The target is the universal stress protein UspA from Rhodospirillales.

Target sequence: MYKDILLAIDIDDKSSWTASAPIAIELAEKFGATLHVMVVIPTFGSSLVANFFPKGYEKKTMEEAAARLHTWTKANIPSGIKKQHIVGHGRVYEEILRGAKETDCDLIILCDRRTDADMLGHNADKVAHQAKQSVLIVRH

Starting antibody Fv (heavy chain H: and light chain L:, each numbered sequentially): VH: QVQLVQSGAEVKKPGSSVKVSCKASGGTPIYITYHWVRQAPGQGLEWIGRISVYNGRINYNQKFKGRATITADKSTSTAYMELSSLRSEDTAVYYCARSEYKFIKVSEYWGQGTLVTVSS VL: QIQLTQSPSSLSASVGDRVTITCSASSSLNFLYWYQQKPGKAPKAWIYYIDILASGVPSRFSGSGSGTDYTLTISSLQPEDFATYYCQQDDDPPVTFGGGTKVEIK

The predicted pose of the binder on its target:
């Protein structure tokens, strides 16, 4: 029985969660599960590019992402569902795997969107192949 | 900072049991896991098991399943490991380690260790 | 269970040397961890998730690797870096550690 469900979304891409979020909500309600909602800020390029960012840039970006995620969950997840917020920074599929491991989730839910270049679409295959947890890939 | 204080050293006879405590102070994490790891004199590290406090799940190294019992008390922030049917080869320093995950940051803290000596 | 083989088991080096320690896993890992232990002391978390330094770890330390092969590198060895280093995996229970690499003064 699923008790800790990780929902990975991209707040900036509505198609990444319009199908998956309602499913995650229904499962969380049915199982009495905690819903762990996760966004990932991807890293790009080489370490040389990362060295040019201002000191503290990553922390400020994470805090802003956390605030936006909190706003999103307040608007989109019913108040009766126990929920937690996770922000990752790195390769999207690796951060999803890390988040699921560190929160001891037993189900990962993400959307598989093949029609554009989004942070979650190409990563669904990698998560499904590498995760130790059950994975639910929601088709759009 | 989180500080872990373990119970004191023990001398035990073969066939008896030992229960080691690990009390945590500080920190306000959401996701907490305690690991128990031992180190025999002059040897490497050996994992005994863990408890995920958030959801109560426990995992044991199969080598110790049936002899080790891991518990945690959320209200006192204390983890326990009990090892039964002690043998001389169980002589080791027993460590607790507490992993905390909050948002993207993981932090792991170790207790000072508890020497358990098993001698006949 | 996943076996971790560290190499070398010990090494001698001088202050200022570049030191590389390897950890080889019997099967592919998602993440690998490094610990530092000094004699008579508890281990300390040193590098999380392959390459993320724990709080207070000097930038001369780095981690890298993927699949089955991982490294810890010290770019310029300092007196306080003489210790035993262990790799660890937690991808598949039981959690396993490498045999350790003792870094000694030459």
């Amino acid at each position: 029985m699923y008790k800790d469900i990780l929902l990975a979304i991209d707040i900036d891409d509505k198609s990444s969660w319009t199908a998956s979020a309602p499913i995650a909500i229904e499962l969380a309600e049915k199982f009495g599960a905690t819903l762990h909602v996760m966004v990932v800020i991807p890293t790009f390029g080489s370490s040389l590019v990362a060295n040019f960012f201002p000191k503290g840039y990553e922390k400020k970006t994470m805090e802003e992402a956390a605030a936006r995620l909190h706003t999103w969950t307040k608007a989109n997840i019913p108040s009766g569902i126990k929920k937690q917020h996770i922000v990752g920074h790195g390769r999207v599929y690796e951060e999803i795997l890390r988040g699921a491991k560190e929160t001891d989730c037993d189900l990962i839910i993400l959307c598989d969107r093949r029609t554009d270049a989004d942070m979650l679409g190409h990563n669904a295959d990698k998560v499904a192949h590498q995760a130790k947890q059950s994975v639910l890939i929601v088709r759009h | 900072q989180v500080q872990l204080v373990q119970s004191g050293a023990e001398v035990k006879k073969p066939g008896s049991s030992v229960k080691v405590s690990c009390k945590a102070s500080g920190g306000t994490p959401i996701y907490i896991t305690y690991h128990w790891v031992r180190q025999a004199p002059g040897q490497g590290l050996e994992w005994i098991g863990r408890i995920s406090v958030y959801n109560g799940r426990i995992n044991y190294n199969q080598k110790f399943k049936g002899r080790a019992t891991i518990t945690a008390d959320k209200s006192t922030s204390t983890a326990y490991m009990e090892l039964s049917s002690l043998r001389s080869e169980d002589t080791a320093v027993y460590y607790c380690a507490r992993s905390e995950y909050k948002f993207i940051k993981v932090s792991e803290y170790w207790g000072q260790g508890t020497l358990v000596t098993v001698s006949s | 269970q996943i076996q971790l083989t560290q190499s070398p088991s010990s090494l001698s080096a001088s202050v200022g040397d570049r030191v590389t320690i390897t950890c080889s896993a019997s099967s592919s890992l998602n993440f690998l961890y490094w610990y530092q232990q000094k004699p008579g002391k508890a281990p300390k978390a040193w590098i999380y998730y392959i390459d993320i330094l724990a709080s207070g770890v000097p930038s001369r330390f780095s981690g890298s690797g993927s699949g089955t092969d991982y490294t810890l590198t010290i770019s310029s060895l300092q007196p306080e870096d003489f210790a035993t280093y262990y790799c660890q995996q937690d991808d598949d229970p039981p959690v396993t550690f490498g045999g350790g690499t003792k870094v000694e003064i030459k």

All structures and binding effects here are computed, not measured, and may be mistaken.

The first mutant combines H:Y31F and H:F103V. H:Y31 hydrogen-bonds to target H36 and rests against H36 and T103, while H:F103 touches target A66. The pair is predicted to impair binding greatly, so the start remains the working design. No reliable complex emerges; the missing tyrosine hydroxyl may matter, but either replacement could be responsible.

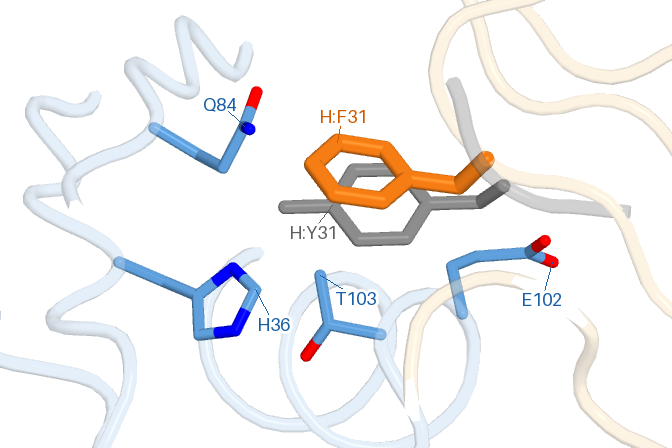
H:Y31F near target H36 and T103, with the old side chain gray, the new one orange and target residues blue. In every panel, a dashed line is a polar contact in that particular model; the text follows the consensus of the predictions, so the two can differ.

H:Y101K and L:D90Y replace a ring lying against target G99, E102 and T103 and an aspartate salt-bridged to target K101. Affinity is expected to be sharply reduced. The mutant cannot be placed with confidence, plausibly because it gives up both ring packing and a charge pair.

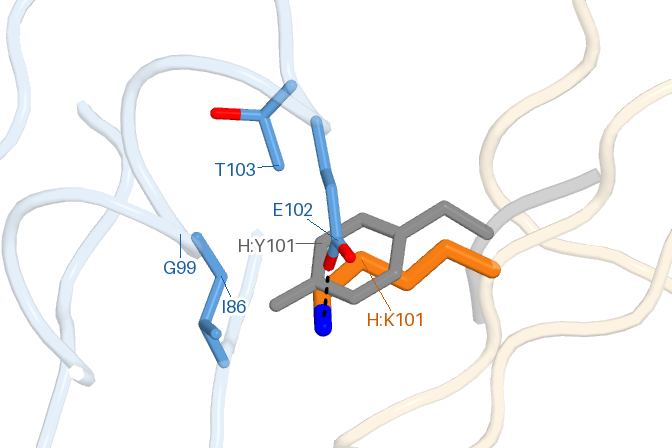
H:Y101K beside target G99, E102 and T103.

H:N55S shortens a side chain hydrogen-bonded to target D104, and the accompanying L:F31M replaces a ring against target E94, L97 and R98. Together they are predicted to destabilize the complex severely. The resulting geometry is uncertain, though serine may be too short to keep the asparagine's bonds.

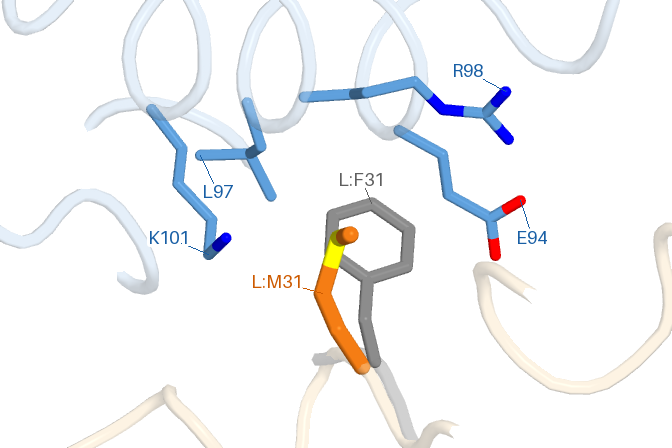
L:F31M, overlaid on the earlier pose, near target E94, L97 and R98.

H:Y31W enlarges the ring at target H36 and T103, while L:I52L alters a residue that only grazes target R98. This mutant is expected to hurt binding badly. Tryptophan may fit the tyrosine's site poorly, but there is no dependable structure to confirm it.

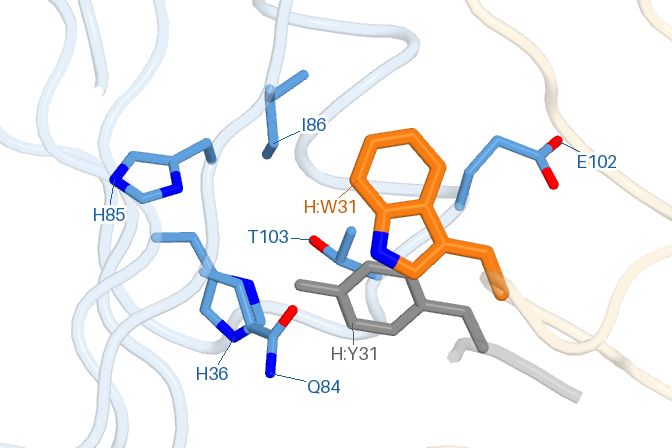
H:Y31W among target H36, Q84, I86 and T103.

H:I104G removes a CDR-H3 side chain that leans on target M62 and G88. It is predicted to improve binding greatly and enters the working design. H:G104 forms a backbone-to-backbone hydrogen bond with V87 in a target strand, and H:F103 gains contact with target E63. Glycine's small size and flexibility probably let the loop approach closely enough to pair with the strand.

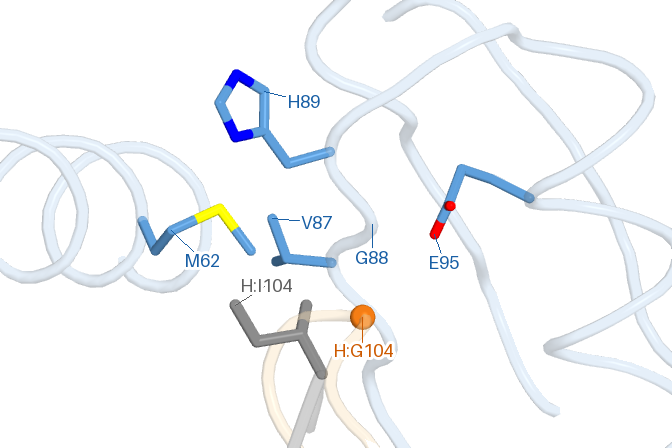
H:I104G beside target M62, V87 and G88.

The next mutant joins H:F103D, at a ring now touching target M62 and E63, with L:I52E, at the fringe of target R98. The pair is expected to enhance affinity, and both replacements are carried forward. H:D103 only brushes target M62 and V87, whereas L:E52 forms a salt bridge with R98. That charge pair is a plausible source of the gain, although neither replacement is tested alone.

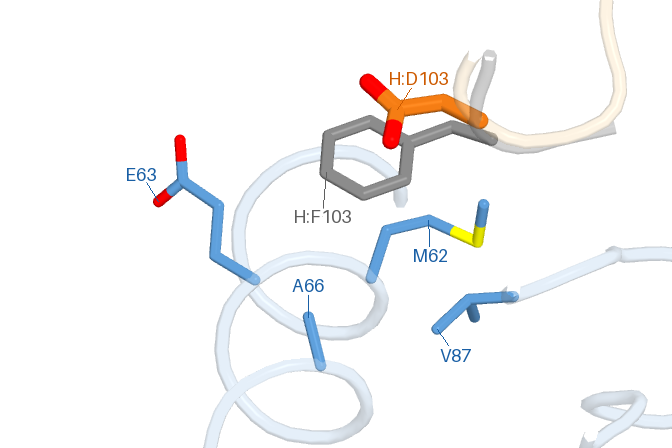
H:F103D near target M62, E63 and V87.

H:Y31N removes the tyrosine that hydrogen-bonds to target H36 and now also lies against Q84, I86 and T103. The replacement is predicted to destabilize the complex strongly. Asparagine bonds to Q84 and still touches T103 but loses H36 and I86, and L:E52 ends up near the like-charged target E95. A small amide apparently cannot stand in for a ring spanning this patch.

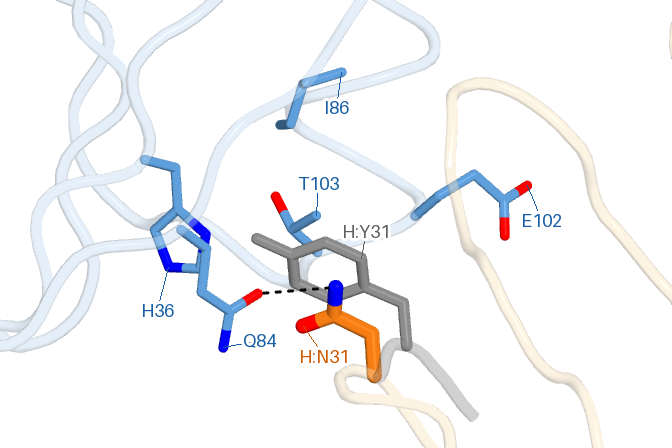
H:Y31N among target H36, Q84, I86 and T103.

H:D103L puts a hydrophobic side chain where aspartate skims target M62 and V87. Predicted binding is essentially unchanged, so the working design keeps aspartate. Leucine settles against M62, suggesting that extra packing here brings little net benefit.

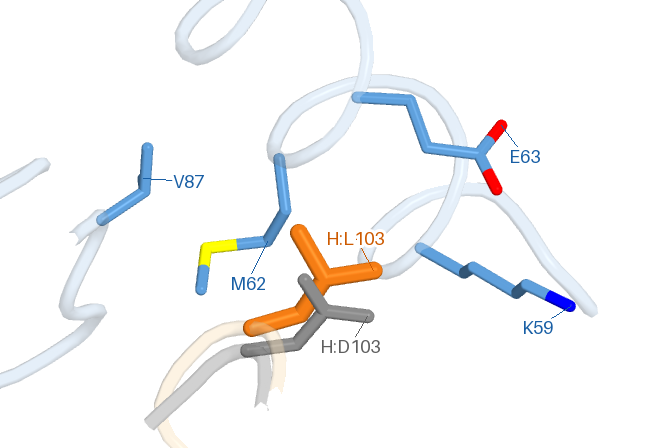
H:D103L near target M62, E63 and V87.

L:F31A strips away a CDR-L1 ring resting on target R98. It is expected neither to help nor to hurt appreciably, and is not kept. Alanine makes no lasting target contact, but H:Y101 now packs against R98 and the H:G104 backbone hydrogen-bonds to it, which may offset the loss.

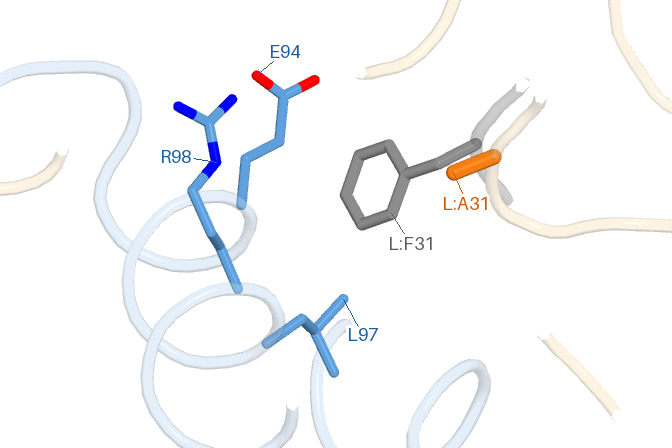
L:F31A beside target E94, L97 and R98.

H:Y31T and H:R57N change both the ring at target H36 and an arginine salt-bridged to target D4, D104 and D106. The combination is predicted to impair binding severely. No trustworthy arrangement is found, and lost packing and lost charge could both contribute.

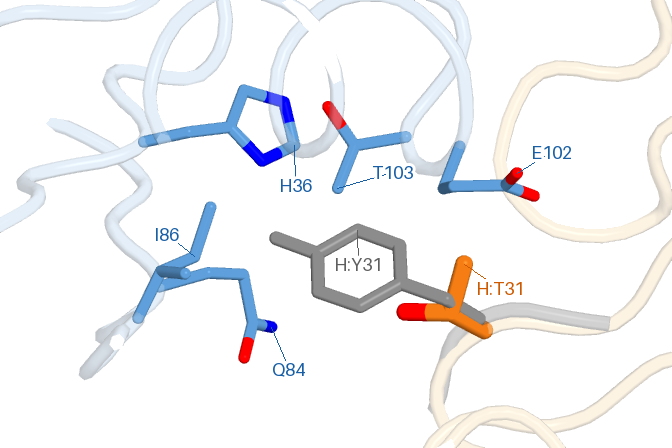
H:Y31T, overlaid on the earlier pose, near target H36, Q84, I86 and T103.

H:R57A alone truncates that CDR-H2 arginine, which also hydrogen-bonds to the backbone of target D104. This is expected to reduce affinity greatly. The binding mode becomes uncertain, probably because alanine offers nothing to the target's acidic cluster.

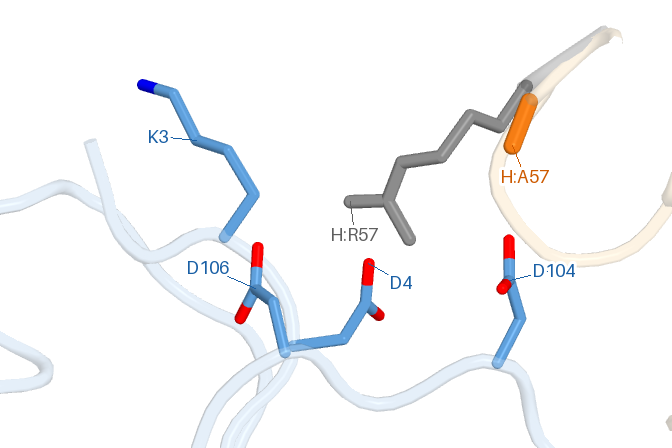
H:R57A, overlaid on the earlier pose, near target D4, D104 and D106.

H:R57N, now by itself, sets a neutral amide in place of the arginine facing the same acids. The complex is predicted to be heavily destabilized. Again the Fv has no well-defined position, suggesting that polarity cannot substitute for arginine's charge and reach.

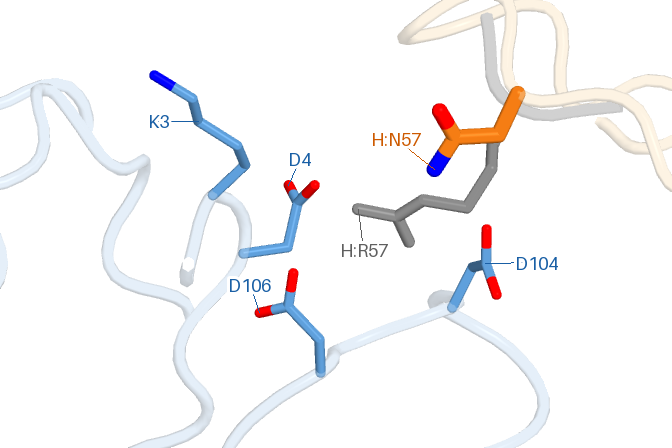
H:R57N, overlaid on the earlier pose, near target D4, D104 and D106.

H:Y54H exchanges a CDR-H2 ring that lies against target T34, H36 and Q84. It is predicted to stabilize the complex and joins the working design. Histidine hydrogen-bonds to target D4 and the backbone of T103, and also packs against T103, while H:S52 loses its bond to target D104. The smaller, nitrogen-bearing ring seems to suit these polar loop residues well enough to outweigh that loss.

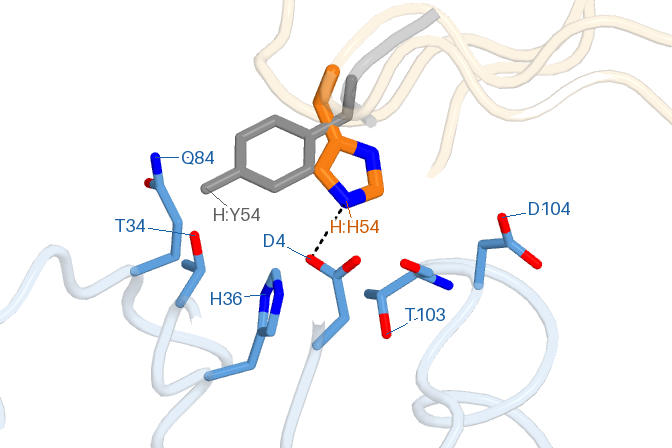
H:Y54H among target D4, T34, H36 and T103.

H:Y101P replaces the CDR-H3 ring covering target I86, G99, E102 and T103. Binding is predicted to be greatly impaired. The modelled complex is unreliable, but proline presumably cannot cover the same surface and may also distort the loop.

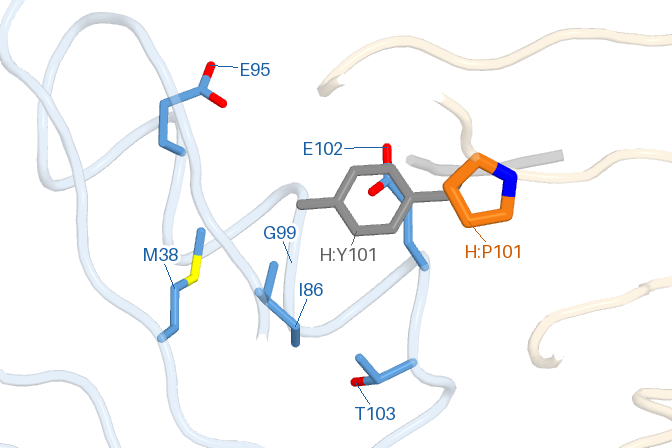
H:Y101P beside target I86, G99, E102 and T103.

H:Y31T returns with H:N55R, altering the ring at target H36 and an asparagine now hydrogen-bonded to target D4 and D104. The mutant is expected to reduce affinity sharply. Threonine makes only a hydrogen bond to target Q84. H:R55 forms salt bridges with target D4, D104 and D106, but H:R57 loses its links to D4, D106 and the D104 backbone. The new arginine appears to displace the existing one, leaving little to compensate for the missing tyrosine.

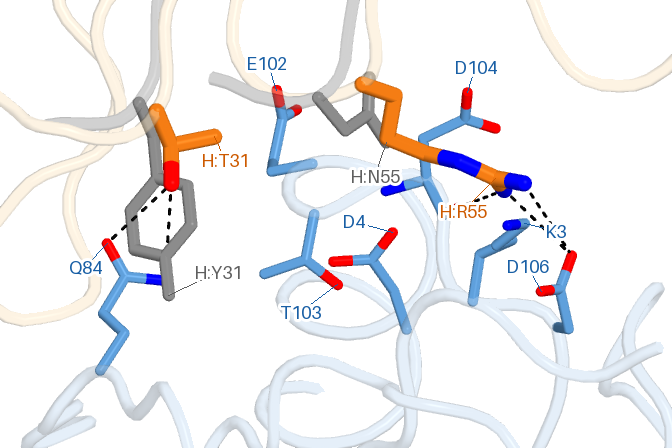
H:N55R and H:Y31T with target D4, Q84, D104 and D106.

H:H54T and H:G104D replace the histidine bonded to target D4 and T103 and the glycine paired with target V87. They are expected to hurt binding. Threonine finds no stable partner, although H:S52 regains its bond to target D104. Aspartate touches target G88 and H89 but lacks the V87 bond and sits near the acidic E95, while H:D103 slips off target M62. Lost hydrogen bonds and charge repulsion probably share the cost.

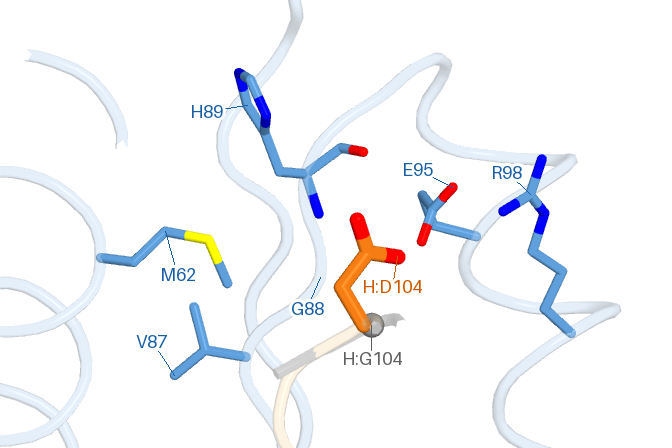
H:G104D near target V87, G88, H89 and E95.

H:R57K changes the arginine at target D4, D104 and D106, and L:D91T changes a residue resting on target K132. This pair is predicted to destabilize the complex and is not kept. Lysine bridges only to D104, and threonine scarcely reaches K132. H:R50 and H:S52 gain bonds to D104, apparently too little to compensate. Lysine may lack the breadth of arginine's guanidinium group, though the light-chain replacement could also contribute.

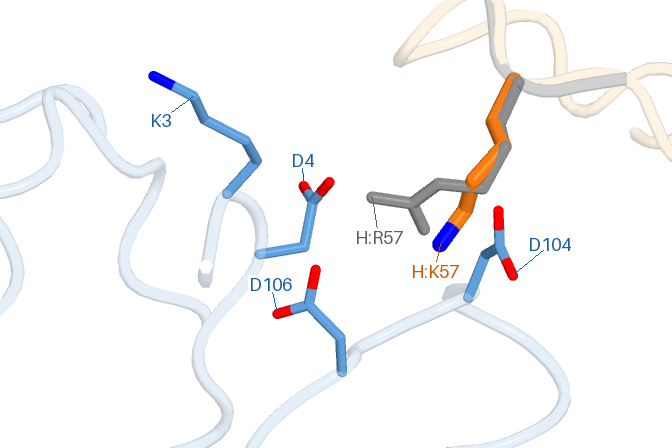
H:R57K beside target D4, D104 and D106.

The best design overall carries H:Y54H, H:F103D, H:I104G and L:I52E, which together are predicted to improve binding greatly over the start, with a confidently modelled interface.

Final sequence: VH: QVQLVQSGAEVKKPGSSVKVSCKASGGTPIYITYHWVRQAPGQGLEWIGRISVHNGRINYNQKFKGRATITADKSTSTAYMELSSLRSEDTAVYYCARSEYKDGKVSEYWGQGTLVTVSS VL: QIQLTQSPSSLSASVGDRVTITCSASSSLNFLYWYQQKPGKAPKAWIYYIDELASGVPSRFSGSGSGTDYTLTISSLQPEDFATYYCQQDDDPPVTFGGGTKVEIK

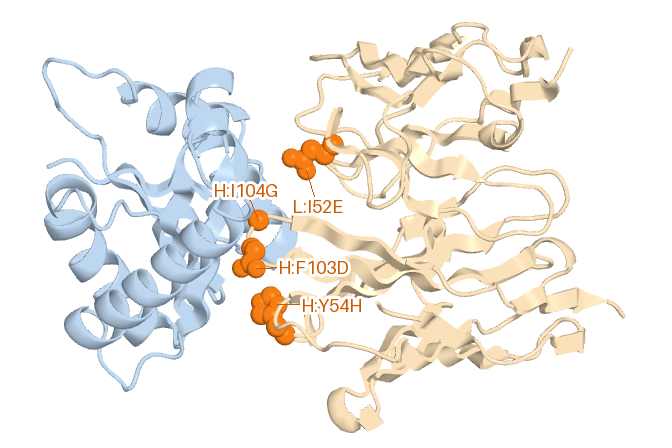
The final complex, with the target pale blue, the binder pale orange and side chains that differ from the start as orange spheres.

The predictions favor a binder anchored by arginine at H:57, facing target D4, D104 and D106, and by tyrosines at H:31, against target H36, Q84 and I86, and H:101, over target G99, E102 and T103. They prefer glycine at H:104 for backbone pairing with target V87, and histidine at H:54 for hydrogen bonds to target D4 and T103. The modelled interface also pairs H:N55 with target D4 and D104, L:E52 with target R98, and L:D90 with target K101, though their individual contributions are not isolated.

H:103 accepts aspartate or leucine, and L:31 phenylalanine or alanine, with little predicted difference. The predictions argue against replacing the anchoring tyrosines or removing the charge at H:57. More tentatively, they discourage a competing arginine at H:55 and a bulky or acidic side chain at H:104, next to target E95.